Mutating a minibinder against a Saccharopolyspora cupin protein

The target was a cupin domain-containing protein from Saccharopolyspora, possibly just one domain of the full protein. Its binding site combined a stretch of beta strands, the neighboring loops, and a helix and tail near the C-terminus.

Target sequence: MAKKKGNVPIGAVRVRGGPMAMGPQRQRLRPMVTADSAGAQAISSGDVQMDPGHYSAAHVHETSEVIVRVLDGFAATVTWADDGAVTVTPHQAGDDVYIAPGVPHAAINLSRRHWVLAWEVRTDPAFNDDVHSRPELDRQMPELAQQAQDDHLDRVRAAQARGELPWR

Starting binder, 87 residues: SVLIDNIDTLEDIRSTYRAAGFEDPGYFSEAFKADMESRFDEIAALIAQMKKAQDDGDKEEVARLDVEIRAKLQVAKNLVEAGIAAN

Folding the sequences together gives this model.
Amino acid sequence: MAKKKGNVPIGAVRVRGGPMAMGPQRQRLRPMVTADSAGAQAISSGDVQMDPGHYSAAHVHETSEVIVRVLDGFAATVTWADDGAVTVTPHQAGDDVYIAPGVPHAAINLSRRHWVLAWEVRTDPAFNDDVHSRPELDRQMPELAQQAQDDHLDRVRAAQARGELPWR
Amino acid sequence: SVLIDNIDTLEDIRSTYRAAGFEDPGYFSEAFKADMESRFDEIAALIAQMKKAQDDGDKEEVARLDVEIRAKLQVAKNLVEAGIAAN
């Protein structure tokens, strides 16, 4: 790897990530571009893999913005408002989701059969430094995940009944 | 239905294959990846033919395609499993 000149990389930095590991929010993560790997100063990126039927712990980024891009599969992002109102936002391959700082959230794999593969960008150059647990919200996750997964299955079956079957 | 069953099976195999390659991008050789993508495309095309046959009420063609599709799905499944075991 080329030596940094005043902590700014001279050329493009290609990052080849290591193995996936369980992250602090109960998701399998692989930080990719970070301050440590590439000298990133404001942003980071990482890979996400969710086993069939799984969901993350509820958590919040106090100062960091997040973008999630689903690469394969069907996911949902759960968010909580200040008054406790819950929103479940489905998203799939090709969709981007933005999560503002301070918004408690969790991820759900909507499929009980297939993986979710995703990529994230965060305005936390260390990737996982701005992850804060919200365990009081975790108690809601089993029912939220089950409902979201049931709703997803209903949508798939309705599309199938209309002849809108996936071929690729 | 056999149509839905075959679609679900294709997606099961494809999802497992993609997750393995995502976890380790060098997991499968380029030759193996090209072969698997060709096989997935072929099966998807046969499933599209099955859907048309079903829409046309051609029960004999649906049954013929079901046999062919299931055989190709089994080969694809075996190849993915063997590829995972070899790496």
């Amino acid at each position: 790897m080329a030596k940094k000149k005043g902590n700014v990389p001279i050329g493009a930095v290609r990052v080849r990530g290591g193995p996936m590991a369980m992250g602090p929010q109960r998701q399998r993560l692989r930080p990719m571009v970070t301050a440590d790997s590439a000298g990133a100063q404001a942003i980071s990126s990482g890979d996400v893999q969710m086993d069939p039927g799984h969901y993350s712990a509820a958590h919040v980024h106090e100062t960091s913005e997040v973008i999630v891009r689903v690469l394969d599969g069907f996911a949902a992002t759960v968010t909580w408002a200040d008054d406790g109102a819950v929103t479940v936002t489905p998203h799939q391959a090709g969709d981007d989701v933005y999560i503002a700082p301070g918004v408690p959230h969790a991820a759900i794999n909507l499929s009980r059969r297939h993986w979710v593969l995703a990529w994230e960008v965060r305005t936390d150059p260390a990737f996982n430094d701005d992850v804060h647990s919200r365990p009081e919200l975790d108690r809601q996750m089993p029912e939220l995940a089950q409902q979201a997964q049931d709703d997803h299955l209903d949508r798939v079956r309705a599309a199938q009944a209309r002849g809108e079957l996936p071929w690729r | 239905s056999v149509l839905i069953d075959n679609i679900d099976t294709l997606e099961d195999i494809r999802s497992t294959y993609r997750a393995a390659g995502f976890e380790d991008p060098g997991y499968f050789s380029e030759a193996f990846k090209a072969d698997m993508e060709s096989r997935f495309d072929e099966i998807a095309a046969l499933i599209a033919q099955m859907k048309k046959a079903q829409d046309d009420g051609d029960k004999e063609e649906v049954a013929r395609l079901d046999v062919e599709i299931r055989a190709k799905l089994q080969v694809a499944k075996n190849l993915v499993e063997a590829g995972i075991a070899a790496n």

All the structures and outcomes here came from computational prediction, and none were measured at the bench.

The starting binder made nearly all its contacts through its first helix. The early turns lay against the target's R113, Q160 and L165, the middle ran past its H114 and W115, and the far end reached the strands. Each mutant was built on the current lead and compared with it, beginning with this starting design.

Where F22R was made, predicted affinity fell sharply. The binder's F22, at the far end of the first helix, had rested against the target's M20, D47, Q49, L71 and L117, with a backbone hydrogen bond to R30. The arginine mutant could not be placed with confidence. Despite the nearby D47, this partly greasy patch probably suited an aromatic ring better than a flexible, charged side chain.

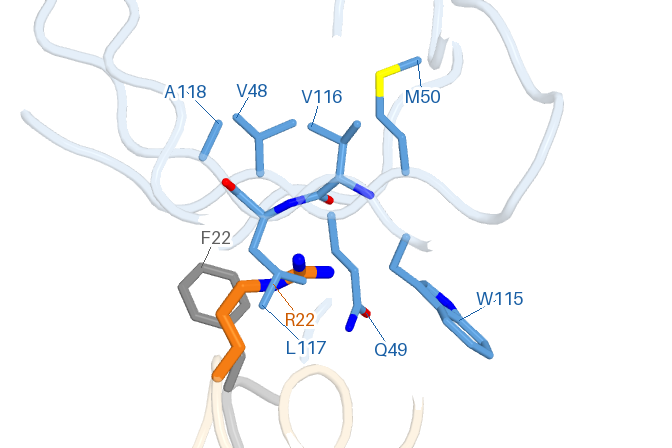
F22R laid onto the earlier pose near target Q49, W115 and L117, with the old side chain gray, the new one orange and target residues blue. Here and below, any dashes link polar atoms that lie close in one sampled model; some don't hold up in repeat predictions, and the text doesn't count them.

Under R18F+K51R, the binder's expected affinity dropped a long way. Its R18 had formed a salt bridge with the target's D72, while K51, on the second helix, touched the target's G163. No reliable pose emerged. Phenylalanine cannot replace a charge pair, making R18F the likelier culprit, but the two mutations were not tested separately.

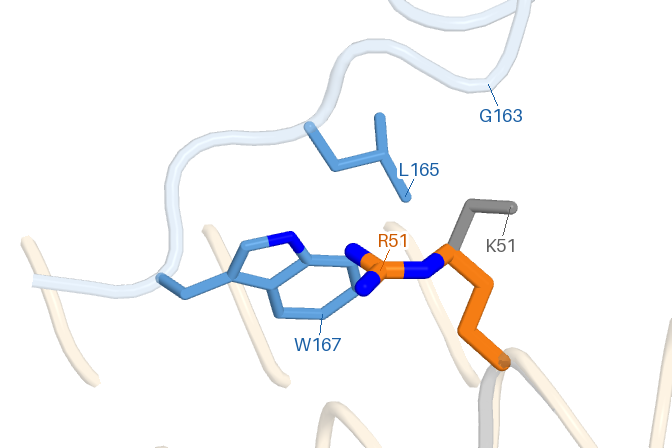
K51R laid onto the earlier pose beside target G163, L165 and W167.

The modelled affinity of the F22W mutant came out behind the current lead. Tryptophan touched the same target residues as phenylalanine and kept the bond to R30, but the backbone of the binder's A19 lost its hydrogen bond to the target's Q49. An aromatic ring seemed to preserve the binding mode where arginine had not, though the larger one may have nudged the helix out of place.

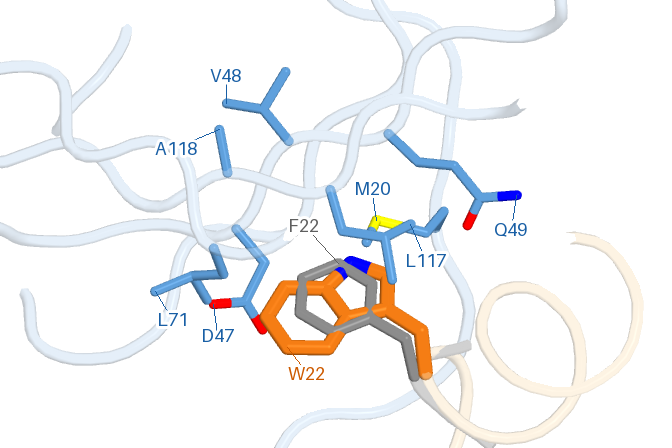
F22W among target M20, D47, Q49, L71 and L117.

E11D+R14Y+T16W+K51Y was predicted to weaken binding severely. On the binder, E11 had leaned on the target's H114, R14 had only grazed W167 and R168, T16 had met W115, and K51 had met G163. The mutant shortened one side chain and added three bulky rings, and its position on the target became uncertain. Crowding was plausible, but no single mutation could be blamed.

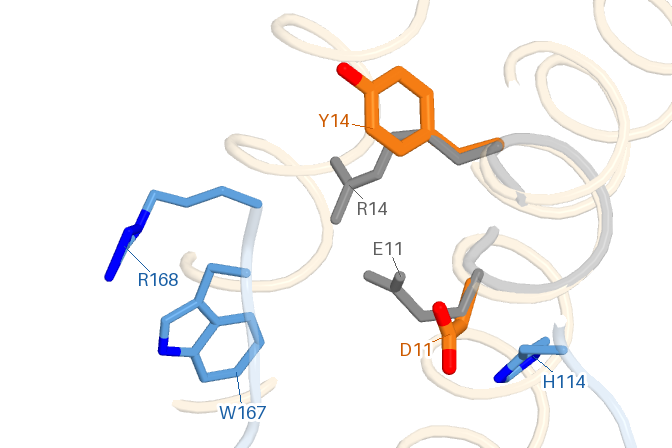
E11D and R14Y laid onto the earlier pose near target H114, W167 and R168.

With D8E+F22V+E23I+K51L, computed affinity again fell steeply. The binder's D8 and E23 had made salt bridges with the target's R113 and R28, respectively. This mutant lengthened the first acid, removed the second, shrank the ring at 22 to a valine and took the charge off position 51. Without a trustworthy pose, these effects could not be untangled.

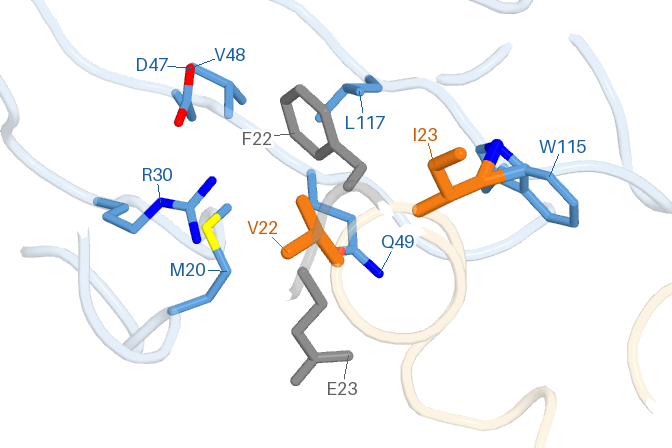
F22V and E23I with target M20, R30, D47, Q49 and L117.

Under R14A, predicted affinity moved far downward. The binder's R14 had barely brushed the target's W167 and R168, yet trimming it left no convincing pose. Those contacts did not explain the loss. Its positive charge or long reach may have mattered more than the starting structure suggested.

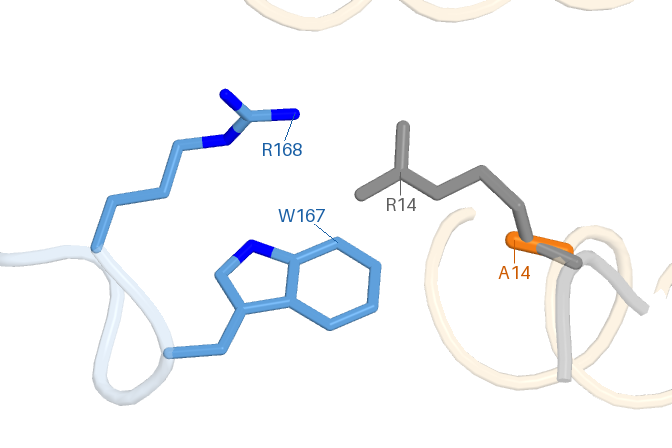
R14A near target W167 and R168.

The R18D+A19L+F22W+E23D mutant came out far behind the current lead in expected affinity. It put an acid where the binder's R18 had paired with the target's D72, enlarged the small A19 beside the target's W115, and shortened the acid that reached R28. It also included F22W, already unfavorable alone. No dependable pose was found, so charge repulsion and crowding remained only possible causes.

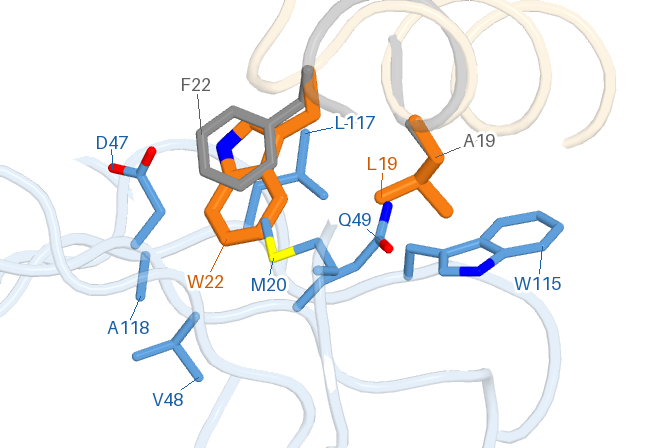
F22W and A19L laid onto the earlier pose near target M20, Q49, W115 and L117.

D8E+R14E+R18I+E23D greatly weakened modelled binding. The binder lost both mid-helix arginines, including the partner of the target's D72, and the acids facing the target's R113 and R28 changed length. Its placement was again unresolved. The result fitted a need for positive charge in the middle of the helix without isolating it, and the starting design remained the lead.

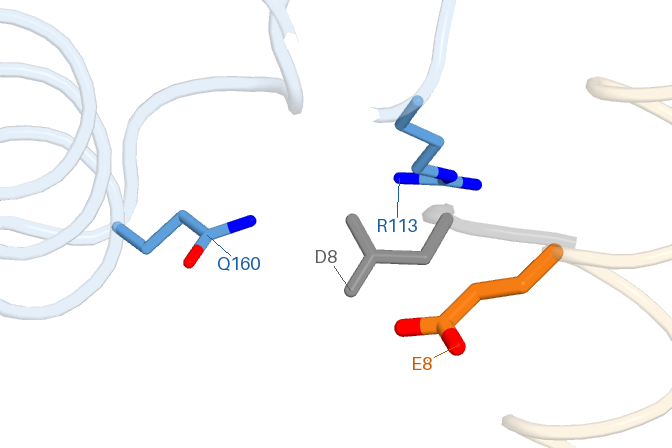
D8E beside target R113 and Q160.

Where E11M was made, predicted affinity climbed. The binder's glutamate had touched only the target's H114, whereas methionine also reached L165, P166 and W167. A flexible, nonpolar side chain probably suited this hydrophobic part of the tail better than a carboxylate. Elsewhere, the binder's I4 picked up the target's R157 and its I7 let go of W167. The bond from binder A19 to target Q49 also disappeared, so its loss was probably not the whole story for F22W. E11M became the current lead.

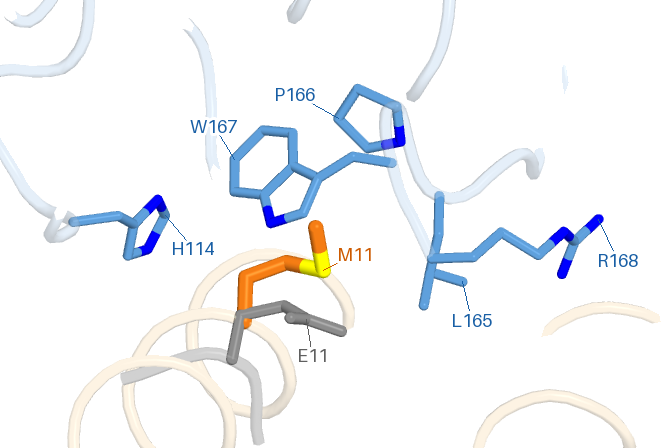
E11M with target H114, L165, P166, W167 and R168.

Under A34T+M36I, computed affinity moved upward. Both positions lay on the binder's second helix, and neither had steady contact with the target before or after. The binder's R14, however, gained a salt bridge with the target's D72. The pair may have subtly altered how the first helix was supported, though the contacts did not show how or which mutation mattered. Both were carried forward alongside E11M.

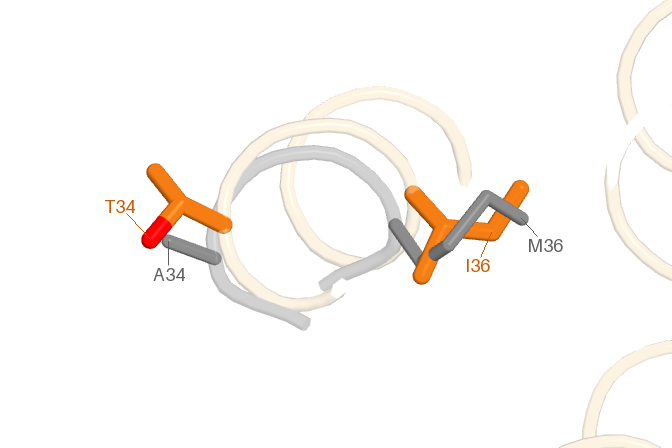
A34T and M36I, with no target residue close enough to be drawn.

The predicted affinity of the E23A mutant fell short of the current lead. Alanine kept the backbone hydrogen bond to the target's R30 but could not form the salt bridge with R28. The binder's R14 also lost its bridge to D72. The glutamate's charge therefore seemed to help secure this end of the helix, and E23 stayed.

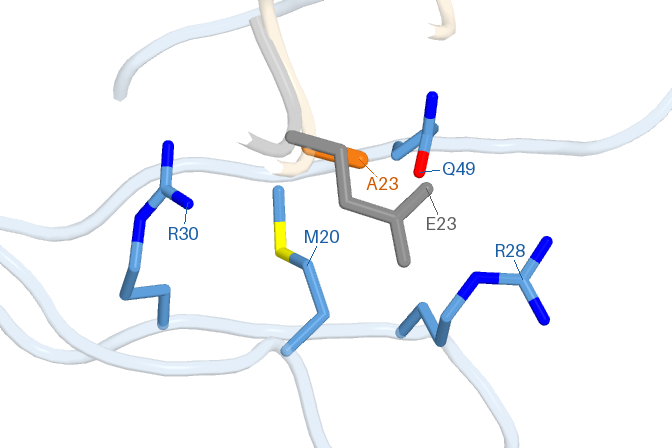
E23A near target M20, R28, R30 and Q49.

T16L had essentially no effect on expected binding. In the current lead, the binder's T16 only skimmed the target's W115, and leucine settled against that ring more fully. Meanwhile the binder's D8 lost its salt bridge with the target's R113. The two changes may have offset each other, or neither may have counted for much. The lead was unchanged.

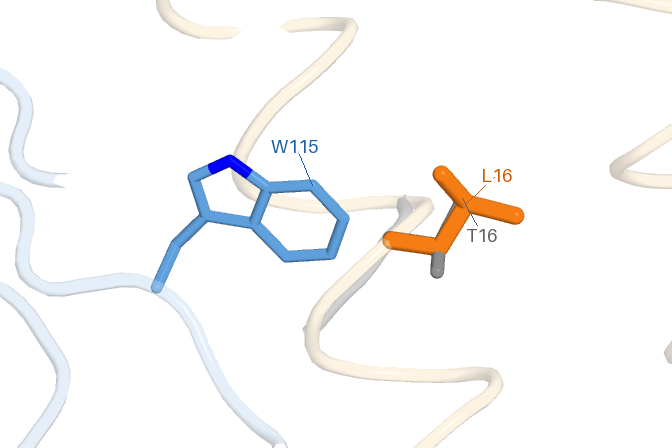
T16L beside target W115.

With R14Y+S15E, modelled affinity plunged. The binder's R14 had been pairing with the target's D72 and lying against W167, while S15 sat against H114 and hydrogen-bonded to the backbone of W115. The mutant had no credible pose. Tyrosine could not supply the charge, and glutamate was probably too large for the serine's close fit, so either could have been responsible.

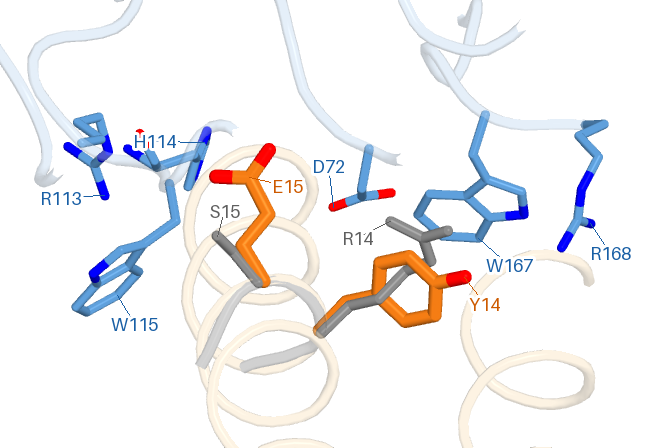
R14Y and S15E laid onto the earlier pose near target D72, H114, W115 and W167.

Under D8G, predicted affinity moved sharply downward. In the current lead, the binder's D8 formed salt bridges with the target's R113 and R157 and a hydrogen bond with Q160. Glycine left only glancing contact with R113 and H114. The binder's I4, I7 and R14 also lost their hold on the target's R157, Q160 and W167, respectively. The aspartate apparently anchored this basic patch, although glycine's tendency to loosen a helix may have added to the damage.

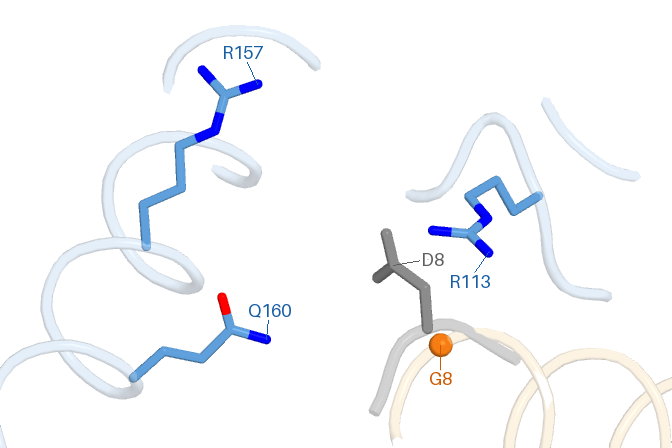
D8G with target R113, R157 and Q160.

The D5P+T16L+Y27I+N78D mutant came out ahead of the current lead in computed affinity. Only binder position 16 touched the target, with leucine again lying against W115. Position 5 in the first helix, 27 in a loop and 78 in the third helix had no lasting contact either way. The binder's R14 gained a hydrogen bond to the backbone of the target's W167, while its L10 lost contact with W167 and its D8 lost the bridge to R113. Since T16L alone had been neutral, the gain presumably involved the other mutations, perhaps through the binder's shape or charge, but the contacts could not settle it. All four were kept.

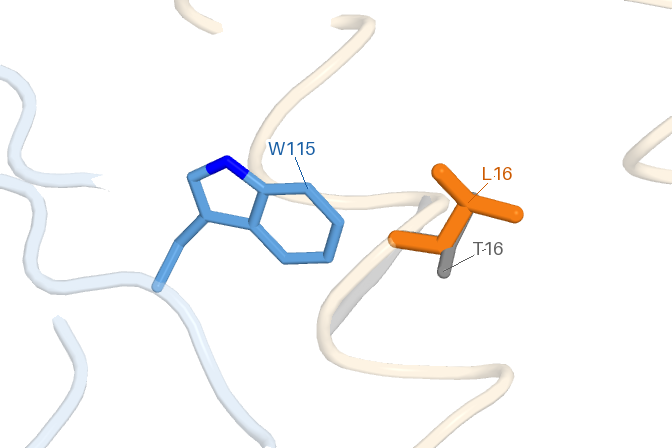
T16L next to target W115.

That mutant was the best overall, carrying D5P+E11M+T16L+Y27I+A34T+M36I+N78D. It had a confidently modelled interface and was predicted to bind far better than the starting design.

Final sequence: SVLIPNIDTLMDIRSLYRAAGFEDPGIFSEAFKTDIESRFDEIAALIAQMKKAQDDGDKEEVARLDVEIRAKLQVAKDLVEAGIAAN

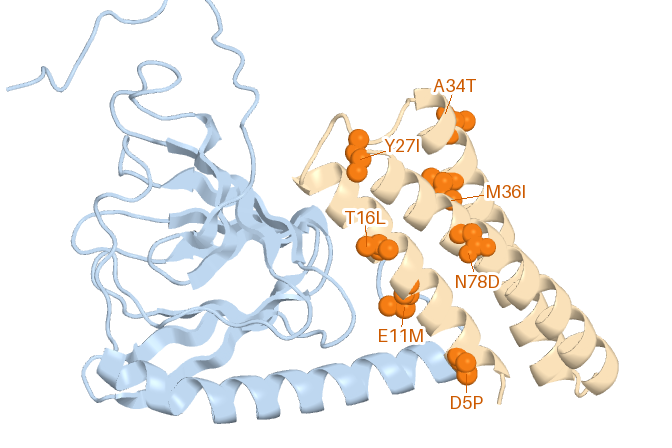
The final complex, with the target pale blue, the binder pale orange and the side chains that differ from the start shown as orange spheres.

For this target, the predictions favored a helix with charged anchors and well-fitted nonpolar side chains. They favored an aspartate at binder position 8 facing the target's R157 and Q160, a methionine at 11 against H114 and P166, and an arginine at 14 near D72 and W167. At the far end, they preferred phenylalanine at 22 on the patch around M20, L71 and L117, and glutamate at 23 for R28. Position 16 accepted threonine or leucine beside W115.

The final model also kept the binder's D12 against the target's R113 and H114, the small S15 and A19 beside W115, and R18 paired with D72, though none of these was mutated alone. Mutations away from the interface were worth trying, even when their benefit was hard to explain. What the predictions argued against was stripping the charged side chains from 8, 14 or 23, or replacing the phenylalanine at 22 with arginine or a larger ring.